Designing an antibody against Moritella acylphosphatase

This site on Moritella acylphosphatase mixes positive, negative and hydrophobic side chains across loops, strands and helices. A binder must fit that uneven surface while compensating polar groups for the water they lose on burial.

The target sequence: MSQQGNQIIVHGRVQMVGFRYATAQQALQLGLTGHAINLKNGDVEVQIFGDKTELDKLIIWLREGPDTAQVDALEISALDYKMLSSFTQG

The starting antibody Fv: VH: EVQLVQSGAEVKKPGESLKISCKGSGYNFANSWIGWVRQMPGKGLEWMGIINLRNDKTRYSPSFQGQVTISADKSISTAYLQWSSLKASDTAMYYCAREGPGRGSPGAFDYWGQGTLVTVSS VL: QSVLTQPPSVSGAPGQRVTISCTGSSSNIGDDTGVHWYQQLPGTAPKLLIYGNNNRPSGVPDRFSGSKSGTSASLAITGLQSEDEADYYCQSIDISLSAYVFGGGTKLTVL

Predicted structure:
Amino acid sequence: MSQQGNQIIVHGRVQMVGFRYATAQQALQLGLTGHAINLKNGDVEVQIFGDKTELDKLIIWLREGPDTAQVDALEISALDYKMLSSFTQG
Amino acid sequence: EVQLVQSGAEVKKPGESLKISCKGSGYNFANSWIGWVRQMPGKGLEWMGIINLRNDKTRYSPSFQGQVTISADKSISTAYLQWSSLKASDTAMYYCAREGPGRGSPGAFDYWGQGTLVTVSS
Amino acid sequence: QSVLTQPPSVSGAPGQRVTISCTGSSSNIGDDTGVHWYQQLPGTAPKLLIYGNNNRPSGVPDRFSGSKSGTSASLAITGLQSEDEADYYCQSIDISLSAYVFGGGTKLTVL
């Protein structure tokens, strides 16, 4: 199983709605490391590292996000794998 | 100017159905969220639920799930709250309120309707 | 019982400062969510007073201010005036309930 990374820029009503916390919980359940951080323009930057199957599962979840959010679009790009110990909120 | 105008007071008997309305004007109605808030006589505010008018998804408070239906008709800029079978305990003031489209105010109700008093008595 | 806890009442004399507390938990105020405050004058609909912890809508005097620390929030009113006599509610999003939650309300009396 190959270790990979993705960056996902999440557009929508995604700050101040518990989005980063919910994303962290999903990532930890999938065994992924990385971060979710609020960007100044109102978007959230998600970086995830791990097995491709689990990365794809998180990306599917991000299309909807938690019930408190409104996800309008995702911008997905590849990242080289980074060894991290945890998933952090920003 | 942004306005939310609600339908008039209702006097009903237990078991009857009811649909009350909230008409928005002065803004892009379809690009907003409309919440419903109950205030029982002499009591505080209780969030009942909300409709996201951009995608028509509804969300209900656990206390009100299955008790009411929230809907909208965007062609006439109107949101609705409806009961299939009223109870005496539904006697309250009901407010609609707008959650604005801005990213800086998630969860904040910036404009409120005047309220609809619903009285349910046997 | 309200998810967010407010004192039932507070009072102050004209010109004084009062604060109204709003205590929640890690699933609401303690998370990346905003705390909002509403003023309800007798016989009227609530009005947004503070949003996103500390922002004032247009037309709200700067003697109203909000703050948030840990799982608690506070509304401060300085230069207290008789027209401030009202009920005040805090409100936030609760992530675990997937719900908006209000405090029980605080009646402010101006002495």
């Amino acid at each position: 199983m190959s270790q990979q990374g993705n960056q996902i820029i999440v557009h929508g009503r995604v700050q101040m709605v518990g989005f980063r916390y919910a994303t962290a919980q999903q990532a930890l359940q999938l065994g992924l490391t990385g971060h979710a951080i609020n960007l100044k323009n109102g978007d959230v930057e998600v970086q995830i590292f791990g097995d491709k199957t689990e990365l794809d599962k998180l990306i599917i979840w991000l299309r909807e996000g938690p019930d408190t959010a409104q996800v309008d679009a995702l911008e997905i790009s590849a990242l080289d794998y980074k060894m991290l110990s945890s998933f952090t909120q920003g | 100017e942004v306005q939310l105008v609600q339908s008039g007071a209702e006097v009903k008997k237990p078991g009857e159905s009811l649909k009350i309305s909230c008409k928005g004007s002065g803004y892009n109605f379809a690009n907003s969220w409309i919440g419903w808030v109950r205030q029982m006589p002499g009591k505080g505010l209780e969030w009942m639920g909300i409709i996201n008018l951009r995608n028509d998804k509804t969300r209900y408070s656990p206390s009100f799930q299955g008790q009411v239906t929230i809907s909208a008709d965007k062609s006439i800029s109107t949101a609705y709250l409806q009961w299939s079978s009223l109870k005496a305990s539904d006697t309250a003031m009901y407010y609609c309120a707008r959650e604005g489209p801005g990213r800086g105010s998630p969860g904040a109700f910036d404009y409120w309707g005047q309220g609809t008093l619903v009285t349910v008595s046997s | 019982q309200s998810v967010l806890t407010q004192p039932p009442s507070v009072s102050g004399a004209p010109g004084q400062r009062v604060t109204i507390s709003c205590t929640g938990s890690s699933s609401n105020i303690g998370d990346d969510t905003g705390v909002h405050w509403y003023q309800q004058l007798p016989g009227t609909a609530p009005k947004l007073l503070i949003y996103g912890n500390n922002n004032r809508p247009s037309g709200v005097p700067d003697r109203f201010s909000g703050s948030k620390s840990g799982t608690s929030a506070s509304l401060a009113i300085t230069g207290l005036q008789s027209e401030d006599e009202a009920d005040y509610y805090c409100q936030s999003i609760d992530i675990s309930l997937s719900a908006y939650v209000f405090g029980g309300g605080t009646k402010l009396t101006v002495l």

Binder residues are marked VH or VL, and numbering runs sequentially along each chain rather than following an antibody scheme. Every structure and outcome here is a computed prediction, untested at the bench. Each trial modifies the current lead, the best design so far.

What's the verdict on VH R59H + G100W? VH R59 rests against target D67 and T68 and hydrogen-bonds to the D67 backbone, while VH G100 has no stable contact.

Result: Unfavourable, with far weaker predicted binding. No reliable bound arrangement emerges. Losing the arginine's reach or crowding CDR-H3 with tryptophan could each be responsible.

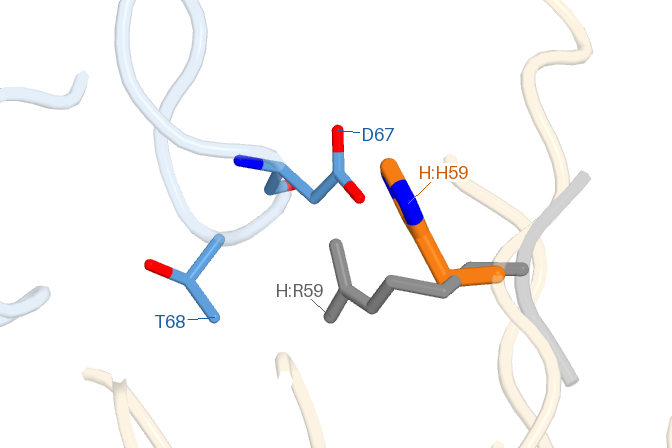
VH R59H near target D67 and T68, with the old side chain gray, the new one orange and target residues blue. Dashes in these pictures mark polar contacts in a single prediction; the discussion ignores those that don't recur across predictions.

How does VH G100L + VL S98N affect the bound state? The glycine has no regular partner, and the serine only grazes target D67 and T68.

Result: Its modelled stability is about the same. VH L100 stays unengaged, while VL N98 hydrogen-bonds to target D67. Losses may offset that bond: VL D32 gives up backbone bonds to target V17 and G18, and VL I93 leaves target T68.

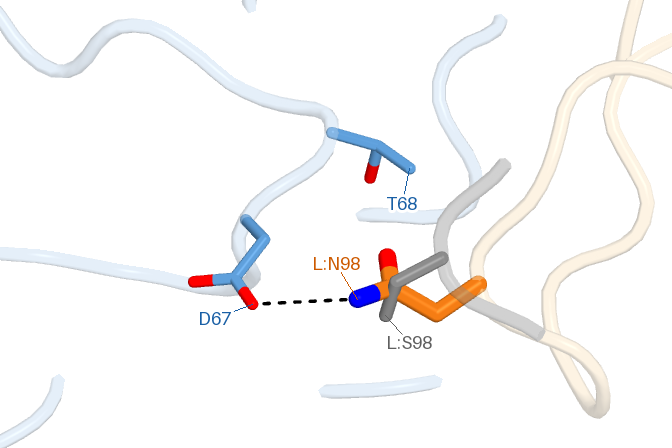
VL S98N with target D67 and T68.

Would binding suffer with VH N55R? This CDR-H2 asparagine just brushes target Q70.

Result: No, it is predicted to hold steady. The arginine lies against target Q70 and hydrogen-bonds to the V71 backbone, perhaps gaining only enough to pay for immobilising a flexible side chain.

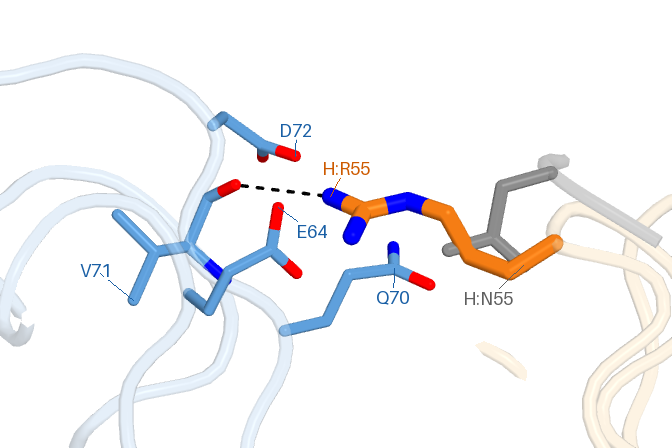
VH N55R with target E64, Q70, V71 and D72.

If we make VL G34F, do we lose affinity? This CDR-L1 glycine makes only glancing contact with target M16.

Result: No, predicted affinity rises, and this becomes the current lead. The ring settles against target M16, whose pliable, hydrophobic side chain probably welcomes an aromatic partner. VL D32 loses its bond to target N38 but gains contacts with G18 and the F19 backbone, and the VL D31 backbone bonds to target R20.

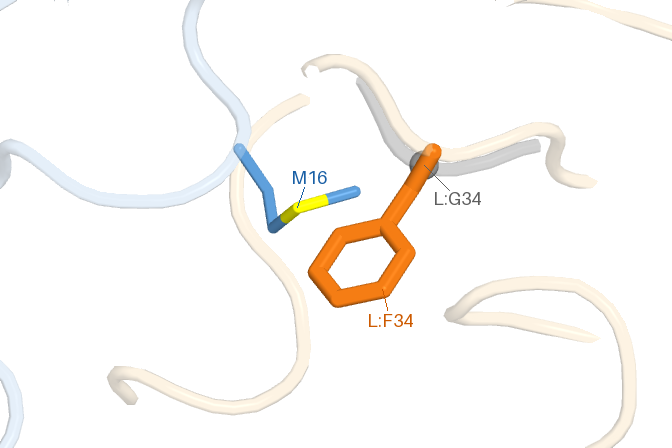
VL G34F with target M16.

Does VL D32T improve affinity? The aspartate forms a salt bridge with target R20 and hydrogen bonds along the target backbone from V17 to Y21.

Result: No, computed affinity drops sharply, with no dependable placement of the antibody. Threonine is neutral and branched, and probably cannot replace a carboxylate suited to both arginine and backbone NH groups.

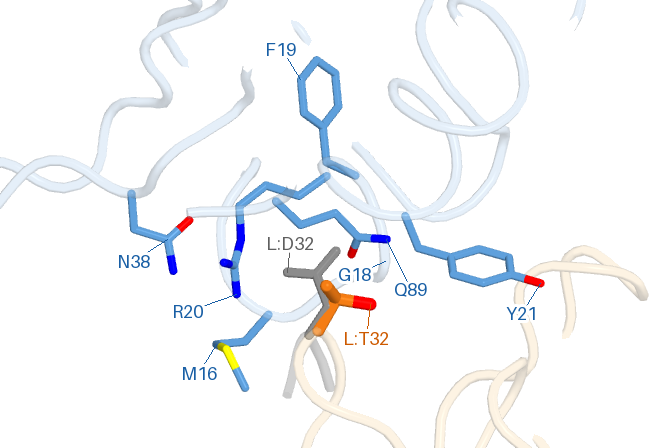
VL D32T with target M16, G18, F19, R20, Y21, N38 and Q89.

If only improvements are worth keeping, does VH R103S + VL D31W qualify? VH R103 hydrogen-bonds to the target N41 backbone, and the VL D31 backbone to target R20.

Result: It doesn't; predicted binding goes far down. The serine finds no partner. The tryptophan leans on target Y21 and Q89, but VL D32 loses its backbone bonds to target V17 and G18. The bulky ring may displace its loop, though neither change is isolated.

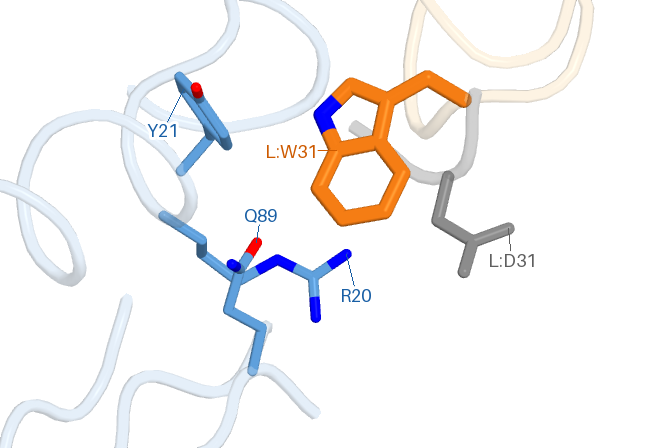
VL D31W with target R20, Y21 and Q89.

What's the verdict on VH R103K? This keeps the positive charge while replacing the arginine that bonds to the target N41 backbone.

Result: Neutral, with predicted binding essentially unchanged. Lysine makes no lasting contact, suggesting that this bond contributes little in the current lead.

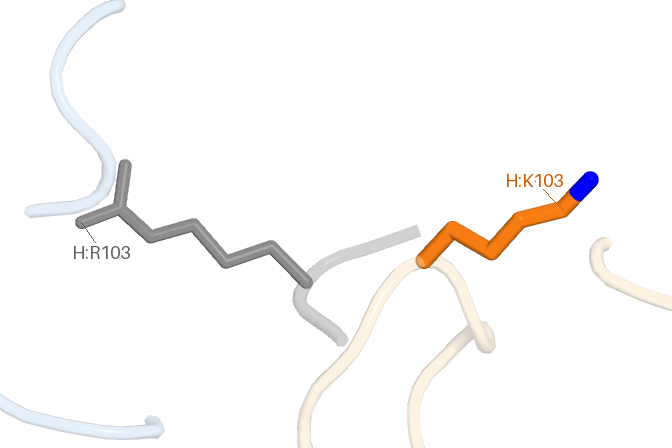
VH R103K, with the old binder overlaid on the new pose.

What does VL I93W do to the bound state? This CDR-L3 isoleucine sits against target T68.

Result: The modelled complex is strongly destabilised, and its geometry becomes uncertain. Tryptophan is probably too large for the space that isoleucine fills.

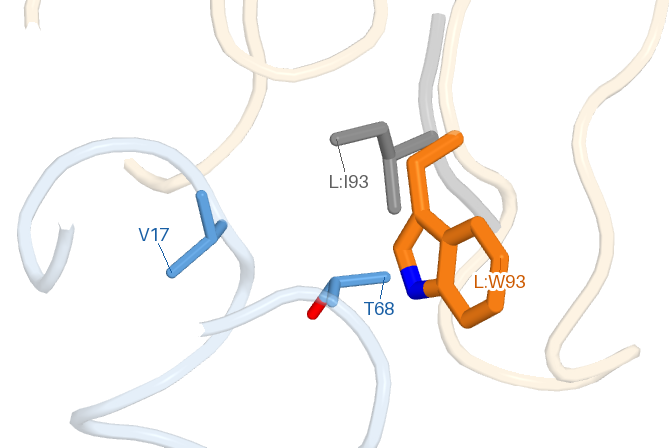
VL I93W with target V17 and T68.

Would binding suffer with VH N52D + R103S? The asparagine hydrogen-bonds to target Q70, and the arginine to the target N41 backbone.

Result: No, it is expected to stay about level. VH D52 only skims target Q70, VH S103 is unengaged, and VH K57 loses its salt bridge to target E64. These contacts seem dispensable here, which points toward VL D31W in the earlier pair containing VH R103S.

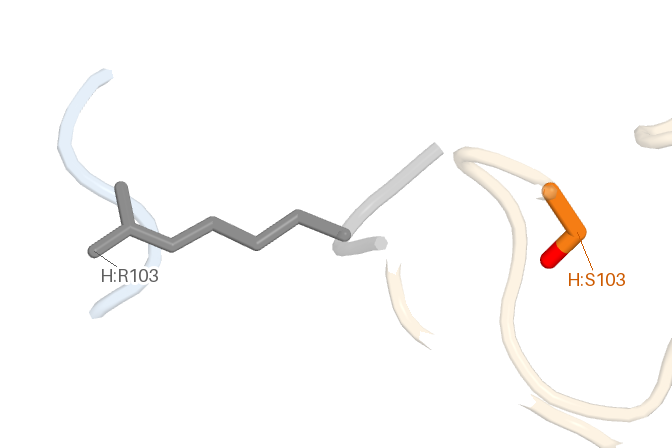
VH R103S, with the old binder overlaid on the new pose.

If we make VH W33K + VL S98T, do we lose affinity? The tryptophan currently lies against target R13, and the serine lightly touches target D67 and T68.

Result: No, we gain predicted affinity, and both changes join the current lead. Lysine hydrogen-bonds to the backbone of target D67 and A69, whose carbonyls suit its charged tip. Threonine, with its extra methyl, fits against target D67 and T68. Either could explain the gain. Elsewhere, VH N55 bonds to target E64 and the VH G100 backbone to target R13, although some other backbone bonds disappear.

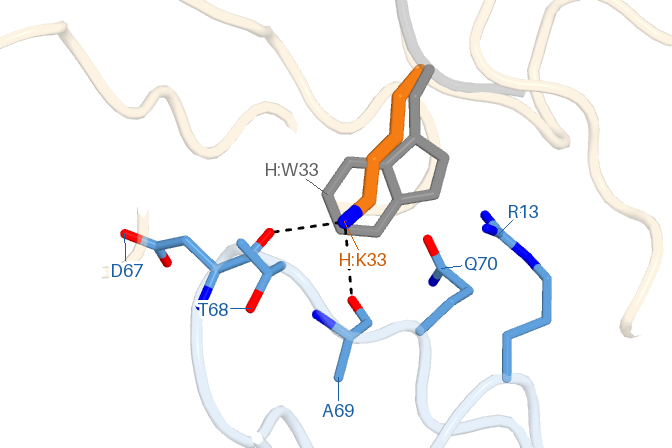
VH W33K with target R13, D67, T68, A69 and Q70, the old binder overlaid on the new pose.

Does VH K33H + VL I93Y improve affinity? The lysine holds the backbone of target D67 and A69, while the isoleucine nestles against target V17 and T68.

Result: No, predicted affinity falls steeply. Histidine hardly reaches target R13 and D67, and tyrosine keeps T68 but loses V17. CDR-H2 also loses bonds to target Q70 and D72. Shorter reach at VH 33 and excess bulk at VL 93 may both contribute.

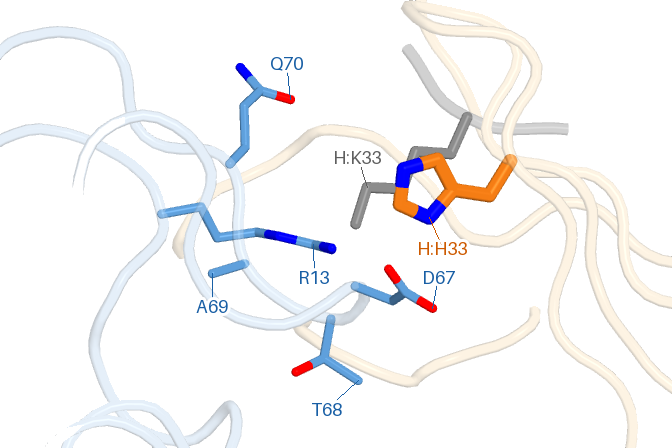
VH K33H with target R13, D67, T68, A69 and Q70.

Does VL D31F + D32I qualify as an improvement? VL D31 now only grazes target M16, while VL D32 pairs with target R20.

Result: It doesn't; computed binding is much weaker. The antibody adopts a different pose, with phenylalanine against target D56, I59 and I60, and isoleucine against D56, K57 and I60. Removing the salt bridge plausibly helps dislodge it, consistent with VL D32T.

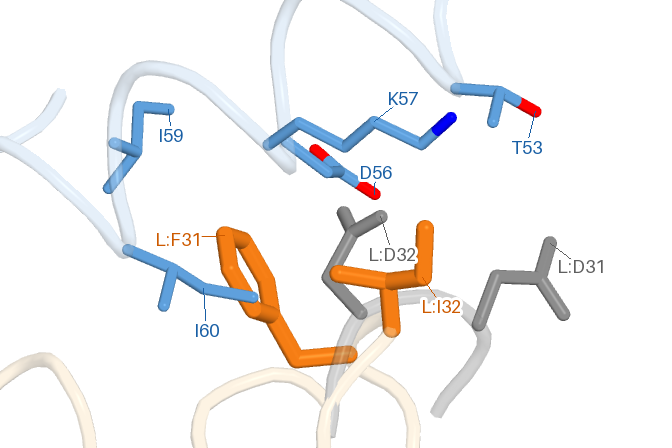
VL D31F + D32I with target T53, D56, K57, I59 and I60, the old binder overlaid on the new pose.

What's the verdict on VL F34G + I95V? The phenylalanine covers target M16, and the isoleucine meets target G18 and Y21.

Result: Unfavourable, with a large predicted loss. Valine keeps the same partners, while glycine forms a backbone bond with target M16. VL D32 gains backbone bonds too, but VH N52 loses target Q70. Removing the ring is a likely cause, given its earlier benefit, though the smaller valine may share the blame.

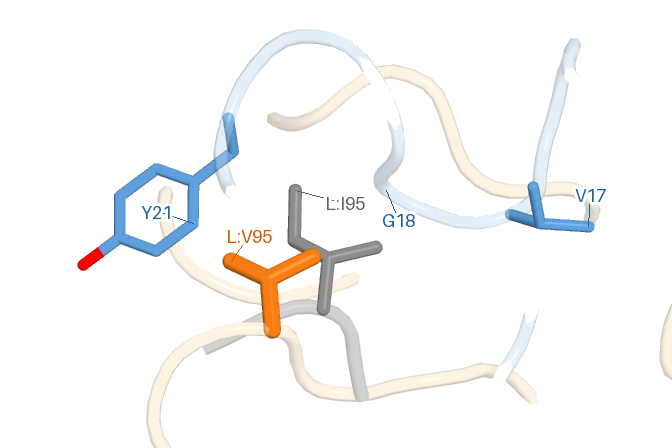
VL I95V with target V17, G18 and Y21.

How does VH R103L affect the bound state? In the current lead, this arginine bonds to the backbone of target G12 and N41, rests on G42 and forms a salt bridge with D43.

Result: The complex is predicted to be far less stable. Leucine makes no persistent contact, and VL I95 loses target Y21. Lysine and serine were tolerated when the arginine was less engaged, so the loss may reflect its larger role here, or leucine's poor fit to polar surroundings.

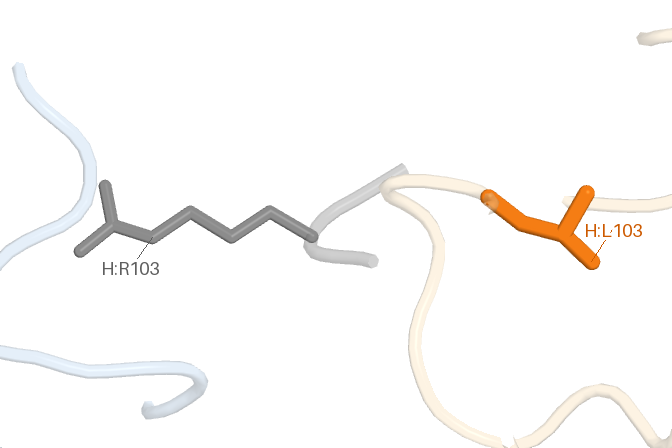
VH R103L, with the old binder overlaid on the new pose.

Would binding suffer with VH G107N? This CDR-H3 glycine has only marginal contact with target R13.

Result: No, predicted binding improves, and the change is kept. The new amide hydrogen-bonds to the target T68 backbone. That apparently outweighs VL T98 and Y100 losing their packing against T68, and VH K33 approaching the like-charged target R13.

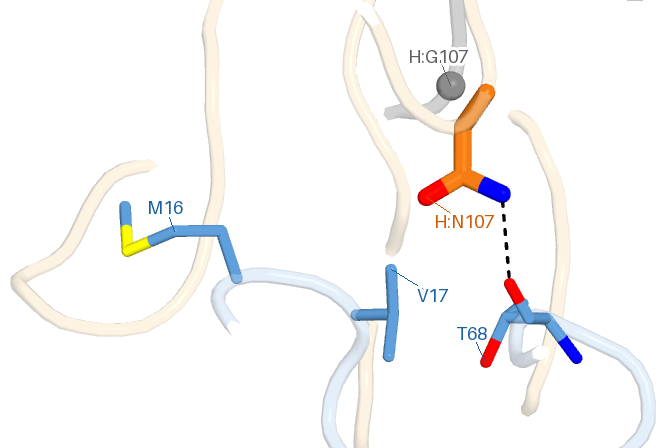
VH G107N with target M16, V17 and T68.

The best design overall carries VH W33K + G107N and VL G34F + S98T. Its interface is confidently modelled, and it is predicted to bind far better than the starting antibody.

Its sequence: VH: EVQLVQSGAEVKKPGESLKISCKGSGYNFANSKIGWVRQMPGKGLEWMGIINLRNDKTRYSPSFQGQVTISADKSISTAYLQWSSLKASDTAMYYCAREGPGRGSPNAFDYWGQGTLVTVSS VL: QSVLTQPPSVSGAPGQRVTISCTGSSSNIGDDTFVHWYQQLPGTAPKLLIYGNNNRPSGVPDRFSGSKSGTSASLAITGLQSEDEADYYCQSIDISLTAYVFGGGTKLTVL

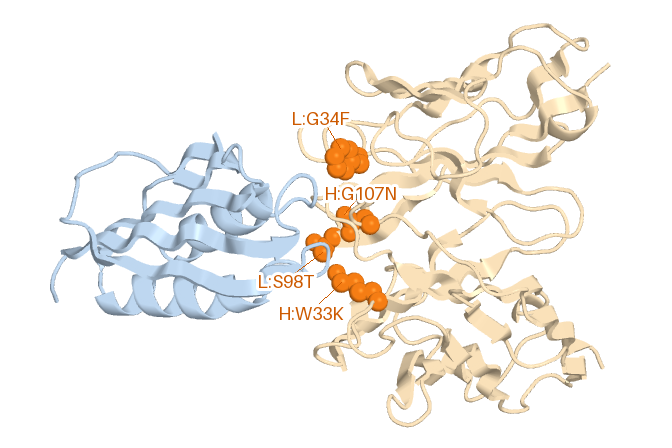
The final complex, with the target pale blue, the binder pale orange and side chains that differ from the start as orange spheres.

Along the target stretch from M16 to Y21, the predictions favour an acidic anchor surrounded by fitted hydrophobic groups. VL D32 pairs with target R20 and bonds to nearby backbone, an aromatic ring at VL 34 covers target M16, and isoleucines at VL 93 and 95 meet target V17, G18 and Y21.

At the target loop from D67 to A69, they favour hydrogen-bond donors that reach the backbone: asparagine at VH 107, and lysine at VH 33 accompanied by threonine packing from VL 98. VH R54, R59 and E99 complement the charges of target D72, D67 and R13, though their individual worth is untested.

The predictions argue against removing the VL 32 carboxylate, placing large aromatics at VL 93 or probably VL 31, and putting leucine at VH 103, even though that arginine has no firm contact in the final model. An added contact is no guarantee of progress, so check what its neighbours give up to make room.